Client: A tryptophan sits in a loop at the binding site of my target, a xylose isomerase-like TIM barrel domain-containing protein from Bacillota. How does my nanobody meet it?

Target: MKYSLCADIMFVAVGEKGPIWPDTDGIIEAMKLAKKNGLTGIEMFGLEGRDLERIAAASRELGIEIRACVSAGAALLGNPDKTEELVSLFEQSVPKAKQIGCSNLILNAEEYARNLSSDEVIKVMEDALKRLAVIAEKEDVTILVEPVTGGFFTSSKQAFGLIEKVGSKNVKLLYDIFHFQNIEGQITETIKKNLNLIGDIHGAGAPMRAELTVGELDYAFILNTVKELGYEGNFCLEFFTFENRDMKVEASCKVLPA

Starting nanobody: EVQLVESGGGVVQPGGSLRLSCAASGFLLRLNFNYWYRQAAGIERELIASINPDDITYYVDSVKGRFTISRDNSENTMYLQMNSLRAEDTGLYYCATIEIIGGKEEEVWGQGTLVTVSS

Predicted structure:
Amino acid sequence: MKYSLCADIMFVAVGEKGPIWPDTDGIIEAMKLAKKNGLTGIEMFGLEGRDLERIAAASRELGIEIRACVSAGAALLGNPDKTEELVSLFEQSVPKAKQIGCSNLILNAEEYARNLSSDEVIKVMEDALKRLAVIAEKEDVTILVEPVTGGFFTSSKQAFGLIEKVGSKNVKLLYDIFHFQNIEGQITETIKKNLNLIGDIHGAGAPMRAELTVGELDYAFILNTVKELGYEGNFCLEFFTFENRDMKVEASCKVLPA
Amino acid sequence: EVQLVESGGGVVQPGGSLRLSCAASGFLLRLNFNYWYRQAAGIERELIASINPDDITYYVDSVKGRFTISRDNSENTMYLQMNSLRAEDTGLYYCATIEIIGGKEEEVWGQGTLVTVSS
């Protein structure tokens, strides 16, 4: 199992006019924090407004991989009026992701068509993902679909069912433990049943999206179970730190199995 | 049906108190960045208070010590307790949330609730 941290969630600050996301310097500081704690990667949100050459150089110098990033247009999955825009933005995102050595691109469907039935939205997503999968296969990248709290997906059965319908080795689920705890729970059983469809795993203490040592989830048990199931993929720390970031990251890393 | 709905505005004398409420639907306040803004006549909307997912609060100097932002996660509602009200606090009060959606910010705004402080 490989370990990373999410630079964006971990380094976001509260500003007077909204959240303040890390700039290029902040992303590089996140890589240094990952290295300091024996992690081998980071994940990022969007690539816009960031110096990809500097990020790629820092990644090489520090030996810290950019393990996933969010595709431009990620929210448009499930919106039939925006499928052409999504395909175009995904195509533009792939070379930028490759420039920083990243082969995993995240979609999360937050702008799905709320006037359609769930079955209709699933069909929109299936059709879009099959088109994106052709691009992903050609470019040797993986699409990670991430169900999120309050988003379209209300069960793991629905989410994994979509991945099965698409039927591409380049389309996998991002299983965010924090979000799935809010959606339905049943974390270790769900991972066990669907292990071959999972391309990435995220974690945070629930319900507050805090460090792994806080809240209702036993991450030592969960991650040891995931390891014993033979999962060899990535696990990403994706929690707010706002204060005491070094301490919270260090404490969470001690929970990770060897 | 993502929305915010404010309530609790009204007319109050200087030195009085009001409690504003902001009920959210279609998303969870505890996972997002939440704000109160106010707009006086002829002036640009200004931020007055915020509460982050980790319950850390911010206030502008003009309201610090008089206003308190809070959030009830079980009711998915945030509040602005306004004490020691002054004439300059008169305005339309908005709640707003910046919803994080996979690296894209989405703004959600309420319609506003009017607060009038008059002698």

Consultant: CDR3 lies against that residue, Trp21, and nearby Pro19, while CDR1 and CDR2 meet the target's Phe240 and Phe242. Numbering is sequential along each chain, not by antibody convention. All structures and binding effects here are predictions, not experimental findings. Each round alters the working design, the best variant so far.

Client: The first round is I98Q/G103V. The binder's Ile98 rests on the target's Pro19, and Gly103 grazes Phe45. What happens?

Consultant: The pair is predicted to impair binding, so the start remains the working design. No reliable pose emerges, leaving no contacts to explain the result, and neither mutation can be singled out.

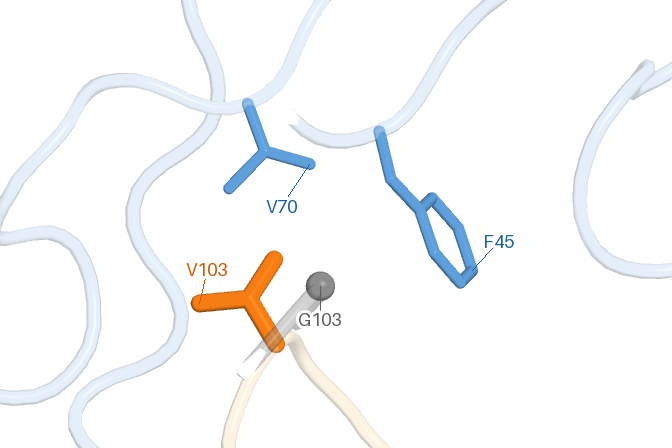
G103V near Phe45 and Val70, with the old residue gray, the new one orange and target residues blue. Throughout, dashed lines are the polar contacts of just the one model drawn; the discussion ignores those that don't recur across predictions.

Client: What about F33Y/I56V? Phe33 sits among the target's Val12, Val14, Pro19, Phe240 and Phe242, and Ile56 touches Glu243.

Consultant: It comes out behind in the prediction, with no dependable placement on the target. A hydroxyl may be unwelcome in the nonpolar surroundings of position 33, but the shorter side chain at 56 could also be responsible.

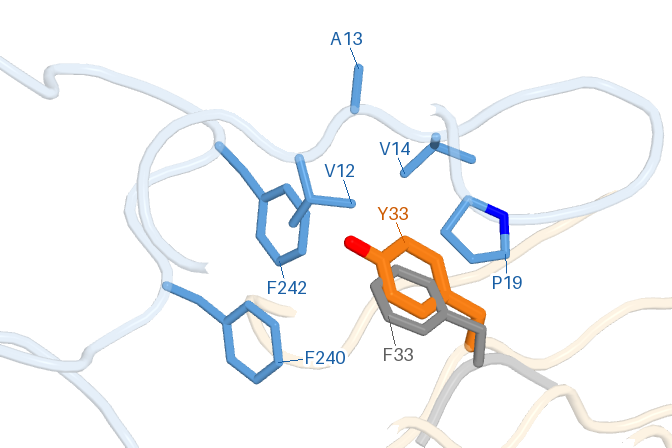
F33Y among target residues Val12, Val14, Pro19, Phe240 and Phe242.

Client: And Y35W/I98R? Tyr35 hydrogen-bonds to the backbone of the target's Gly18, and Ile98 contacts Pro19.

Consultant: The predicted effect is negative, and the binding geometry is uncertain. Tryptophan removes the tyrosine hydroxyl and arginine brings charge to a nonpolar contact, so either might contribute.

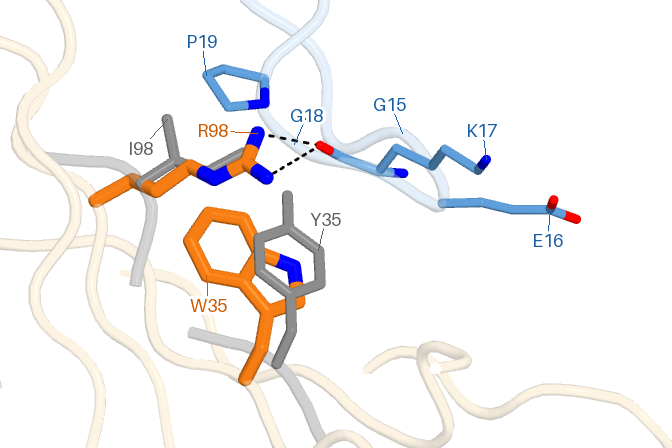
Y35W/I98R beside the target loop from Gly15 to Pro19.

Client: I100V trims a side chain that leans on the target's Trp21. Does that matter?

Consultant: Predicted binding is essentially unchanged, and Ile100 stays. Valine still reaches Trp21, which suggests that this contact does not need the extra carbon.

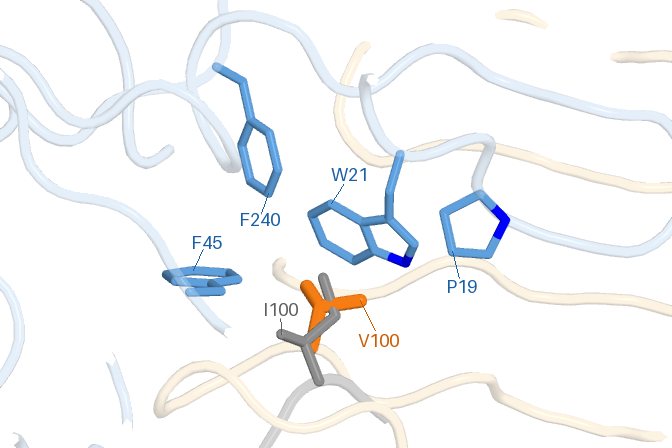
I100V with target residues Pro19, Trp21, Phe45 and Phe240.

Client: D54Q replaces an aspartate that touches the target's Phe242 and forms a salt bridge with Lys248. How does it fare?

Consultant: It comes out far ahead in the prediction and joins the working design. Gln54 lies against Phe240 and Phe242 and hydrogen-bonds to the Phe240 backbone. The binder's Ile56 also gains contact with Phe242, while its Lys104 loses a salt bridge to the target's Glu111. Glutamine is longer than aspartate and can donate a hydrogen bond, which probably suits this loop better than a negative charge does.

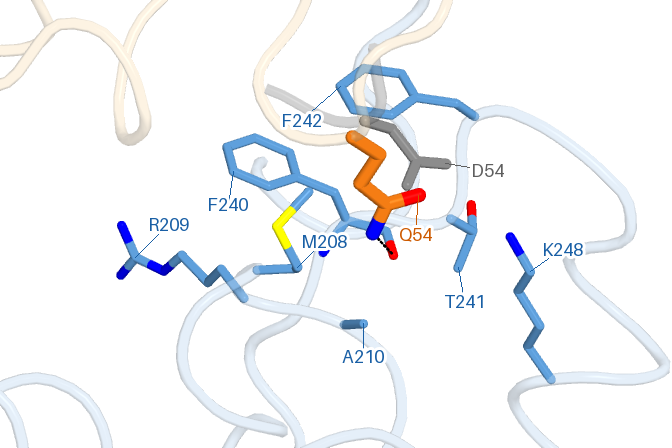
D54Q with target residues Arg209, Phe240, Phe242 and Lys248.

Client: In that design, the backbone of Gly102 hydrogen-bonds to the target's Glu110. What does G102D do?

Consultant: It is predicted to destabilize the complex. Asp102 touches the target's Val70 but lies close to Glu146, and repulsion between the two carboxylates may be part of the cost.

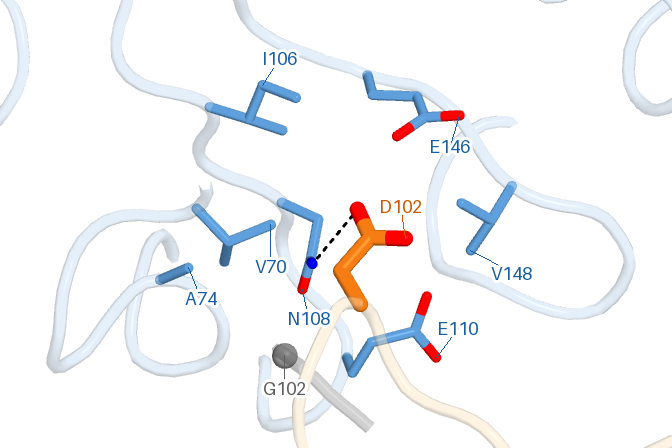
G102D near target residues Val70, Glu110 and Glu146.

Client: And the opposite charge in place of the same glycine, G102R?

Consultant: This also comes out behind in the prediction. Arg102 forms salt bridges with the target's Glu146 and Glu238 and contacts Phe45, Val70 and Asn108, but approaches the positive Arg209. Elsewhere, the binder's Tyr35 gains a hydrogen bond to the Gly15 backbone and its Tyr58 loses one to Glu16. Since both charges fall short, glycine's small size or backbone freedom may be what matters.

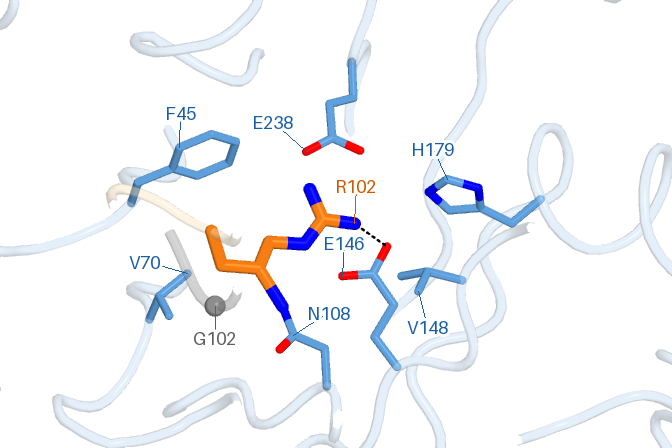
G102R among target residues Phe45, Val70, Asn108, Glu146 and Glu238.

Client: N52T alters a CDR2 residue lying against the target's Val14 and Phe242. What is the result?

Consultant: The predicted effect is neutral, so Asn52 is kept. Threonine, similarly small and polar, holds both contacts. The binder's Gln54 and Asp55 pick up contacts along the target's Met208 to Ala210, without evident benefit.

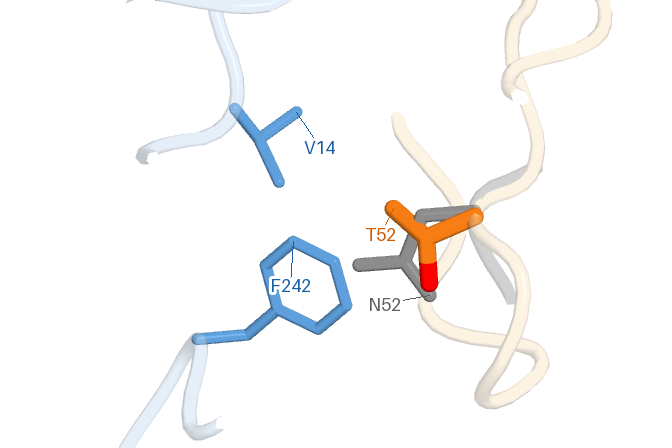
N52T beside target residues Val14 and Phe242.

Client: Glu105 in CDR3 hydrogen-bonds to the target's Trp21. What follows from E105F?

Consultant: It is predicted to improve binding greatly, and the working design now carries D54Q/E105F. Phe105 nestles against the target's Pro19, Ile20 and Trp21, and covering that nonpolar patch with a ring plausibly outweighs the lost hydrogen bond. Other contacts shift too: the binder's Gln54 and Asp55 reach Met208, and Gln54 bonds to the Arg209 backbone, while Leu47, Asn52 and Ile56 lose touch with the target's Glu16, Val14 and Glu243, respectively.

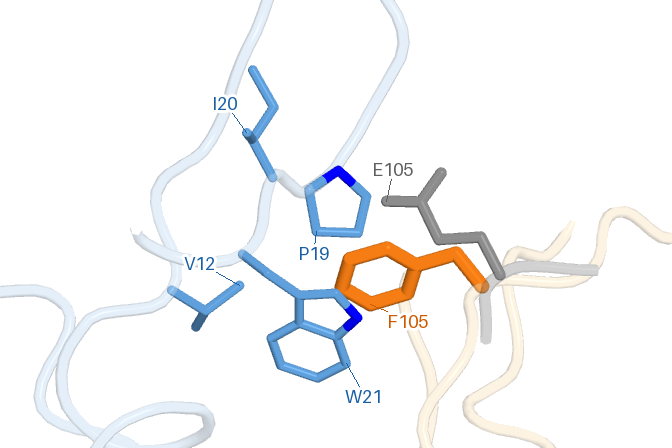
E105F with target residues Val12, Pro19, Ile20 and Trp21.

Client: Pro53 sits against the target's Phe240 and Phe242. How does P53F compare?

Consultant: The predicted effect is strongly negative. Phe53 keeps both partners and adds the target's Met208 and Arg209, but the binder's Gly103 loses its backbone hydrogen bond to Trp21, and Phe105 slips off Ile20. Proline's compact, rigid ring may help seat the whole binder in a way that a bulkier residue cannot.

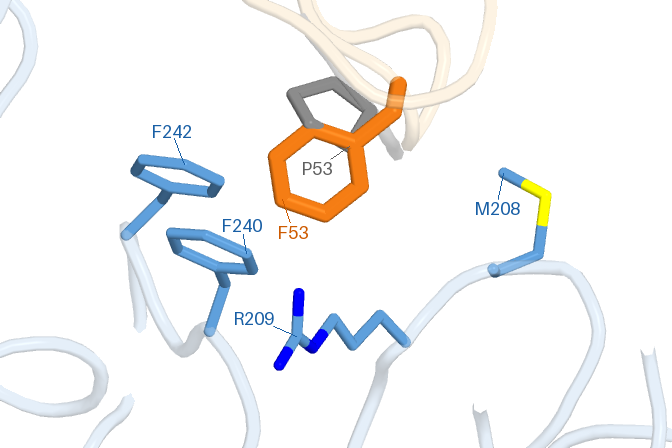
P53F with target residues Met208, Arg209, Phe240 and Phe242.

Client: Next is L31K/D55L. Leu31 contacts the target's Thr149 and Phe178, and Asp55 touches Met208.

Consultant: Together they are predicted to impair binding severely. Lys31 forms a salt bridge with the target's Glu110 and bonds to the Thr149 backbone, but leaves Phe178. Leu55 still touches Met208, and the bond from the binder's Gly103 to Trp21 disappears. Giving up nonpolar contact at position 31 could be costly, though this round cannot separate the two mutations.

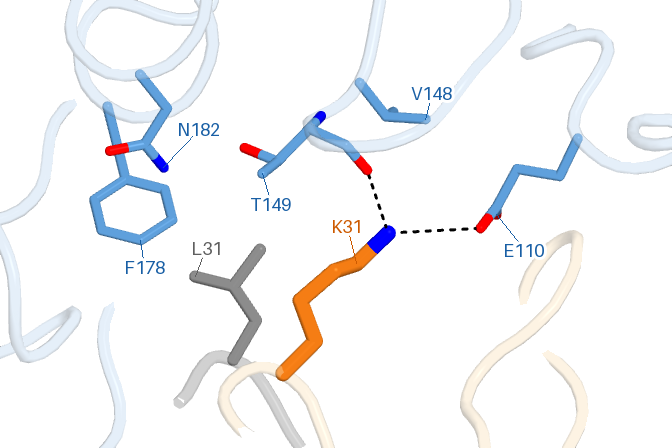
L31K near target residues Glu110, Thr149 and Phe178.

Client: G102L puts an uncharged side chain on the glycine that bonds to the target's Glu110. Where does it land?

Consultant: It comes out far behind in the prediction. Leu102 reaches the target's Val70 and Asn108, but its CDR3 neighbours suffer: Ile101 loses Glu111, and Gly103 loses its bond to Trp21. With acidic, basic and nonpolar replacements all behind, the loop probably needs glycine here to fit.

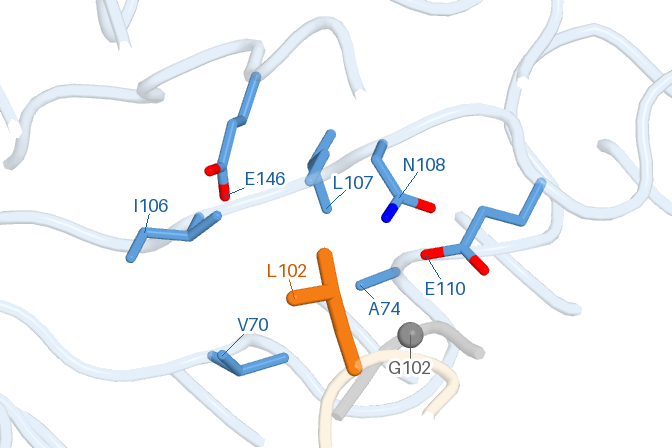
G102L near target residues Val70, Asn108 and Glu110.

Client: What about Q54Y/G102W? Gln54 touches the target's Met208 and Phe242 and bonds to the backbones of Arg209 and Phe240, while Gly102 bonds to Glu110.

Consultant: The pair is predicted to destabilize the complex greatly. There is no trustworthy pose to interpret. A large ring at 102 would fit the earlier pattern, but losing the glutamine amide may matter as well.

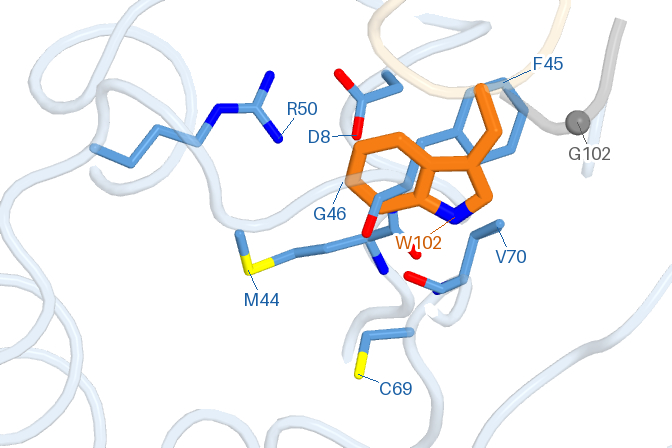
G102W laid onto the earlier design's pose, near target residues Met44, Phe45, Cys69 and Val70.

Client: Asn52 now touches only Phe242 on the target. What does N52V bring?

Consultant: It is predicted to impair binding. Val52 contacts the target's Val14 as well as Phe242, yet CDR3 loses the Gly103 bond to Trp21 and the Phe105 contact with Ile20. The similarly shaped threonine is neutral, so a polar group may be useful here, although that comparison rests on an earlier working design.

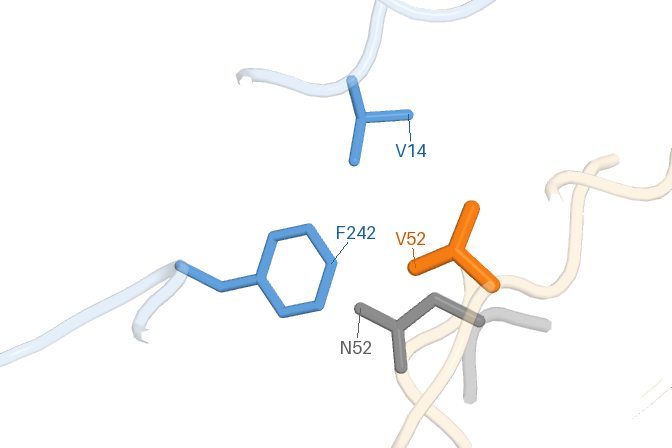
N52V beside target residues Val14 and Phe242.

Client: Phe105 covers the target's Pro19, Ile20 and Trp21. How does F105V do?

Consultant: The variant comes out far behind in the prediction. Val105 only brushes Trp21, and the binder's Phe33, Ile101 and Gly103 lose their links to Phe240, Glu111 and Trp21, respectively. Being nonpolar is apparently not enough, as valine seems too short to span the patch.

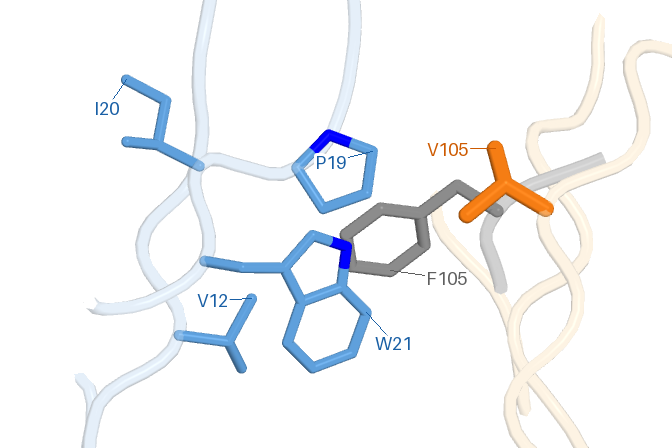
F105V with target residues Val12, Pro19, Ile20 and Trp21.

Client: And F105H, which puts a different ring over the same patch?

Consultant: Again the predicted effect is strongly negative, so Phe105 stays. His105 touches the target's Trp21 and hydrogen-bonds to it, but misses Pro19 and Ile20, and the binder's Gly103 loses its own bond to Trp21. Both glutamate and histidine offer the tryptophan a hydrogen bond and trail phenylalanine, which suggests that broad nonpolar coverage counts for more.

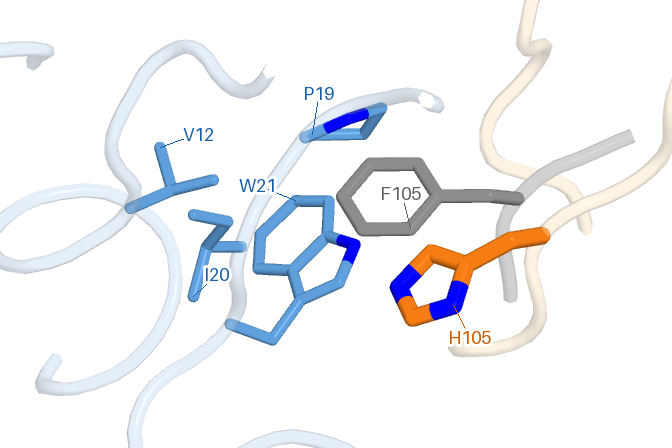
F105H with target residues Val12, Pro19, Ile20 and Trp21.

Client: What about Y58N/I98Y? In the working design, Tyr58 has no consistent partner on the target, and Ile98 rests on Pro19.

Consultant: The pair is predicted to stabilize the complex, and both mutations are kept. Tyr98 lies along the target's Gly18 and Pro19 and hydrogen-bonds to the Lys17 backbone, while Asn58 only skims Val14. The binder's Phe33 regains Val12 and Val14, and its Tyr35 bonds to the Gly15 backbone. A closer fit around this target loop may explain the gain, but neither mutation appears alone, so neither can take the credit.

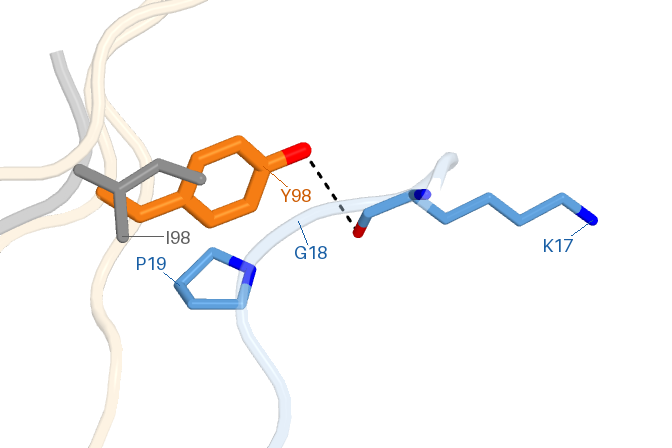
I98Y beside target residues Lys17, Gly18 and Pro19.

Client: Which design ranks highest overall?

Consultant: The one carrying D54Q/Y58N/I98Y/E105F, which comes out far ahead of the start in the prediction and has a confidently modelled interface.

Its sequence is: EVQLVESGGGVVQPGGSLRLSCAASGFLLRLNFNYWYRQAAGIERELIASINPQDITNYVDSVKGRFTISRDNSENTMYLQMNSLRAEDTGLYYCATYEIIGGKFEEVWGQGTLVTVSS

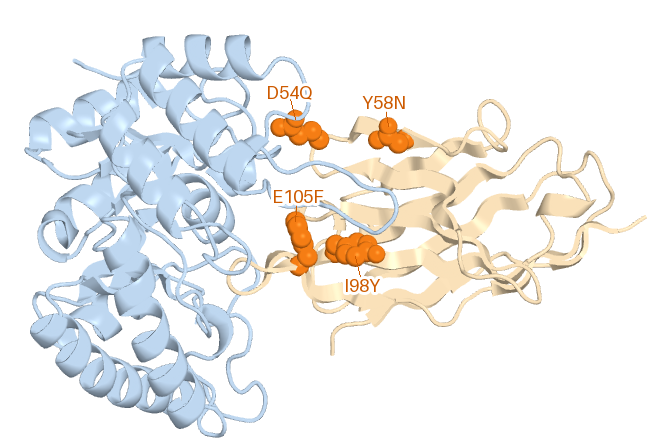
The whole final complex, with the target pale blue, the binder pale orange and side chains that differ from the start as orange spheres.

Client: So what does this target want from a binder?

Consultant: The predictions favor nonpolar cover for two target loops, along with hydrogen bonds to their backbones. The clearest preferences are phenylalanine at binder position 105, spanning Pro19, Ile20 and Trp21, and glutamine at 54, bonding to the backbones of Phe240 and nearby Arg209. The binder's Phe33 bridges the two loops, Tyr35 and Tyr98 line the target's Gly15 to Pro19, and Leu31 meets Phe178, though these positions change only in paired mutations.

They also favor keeping glycine at 102 and proline at 53, with a small polar residue at 52 and either isoleucine or valine at 100. They argue against short or polar side chains at 105 and against added bulk at 53 or 102, where new local contacts often come with losses elsewhere in the interface.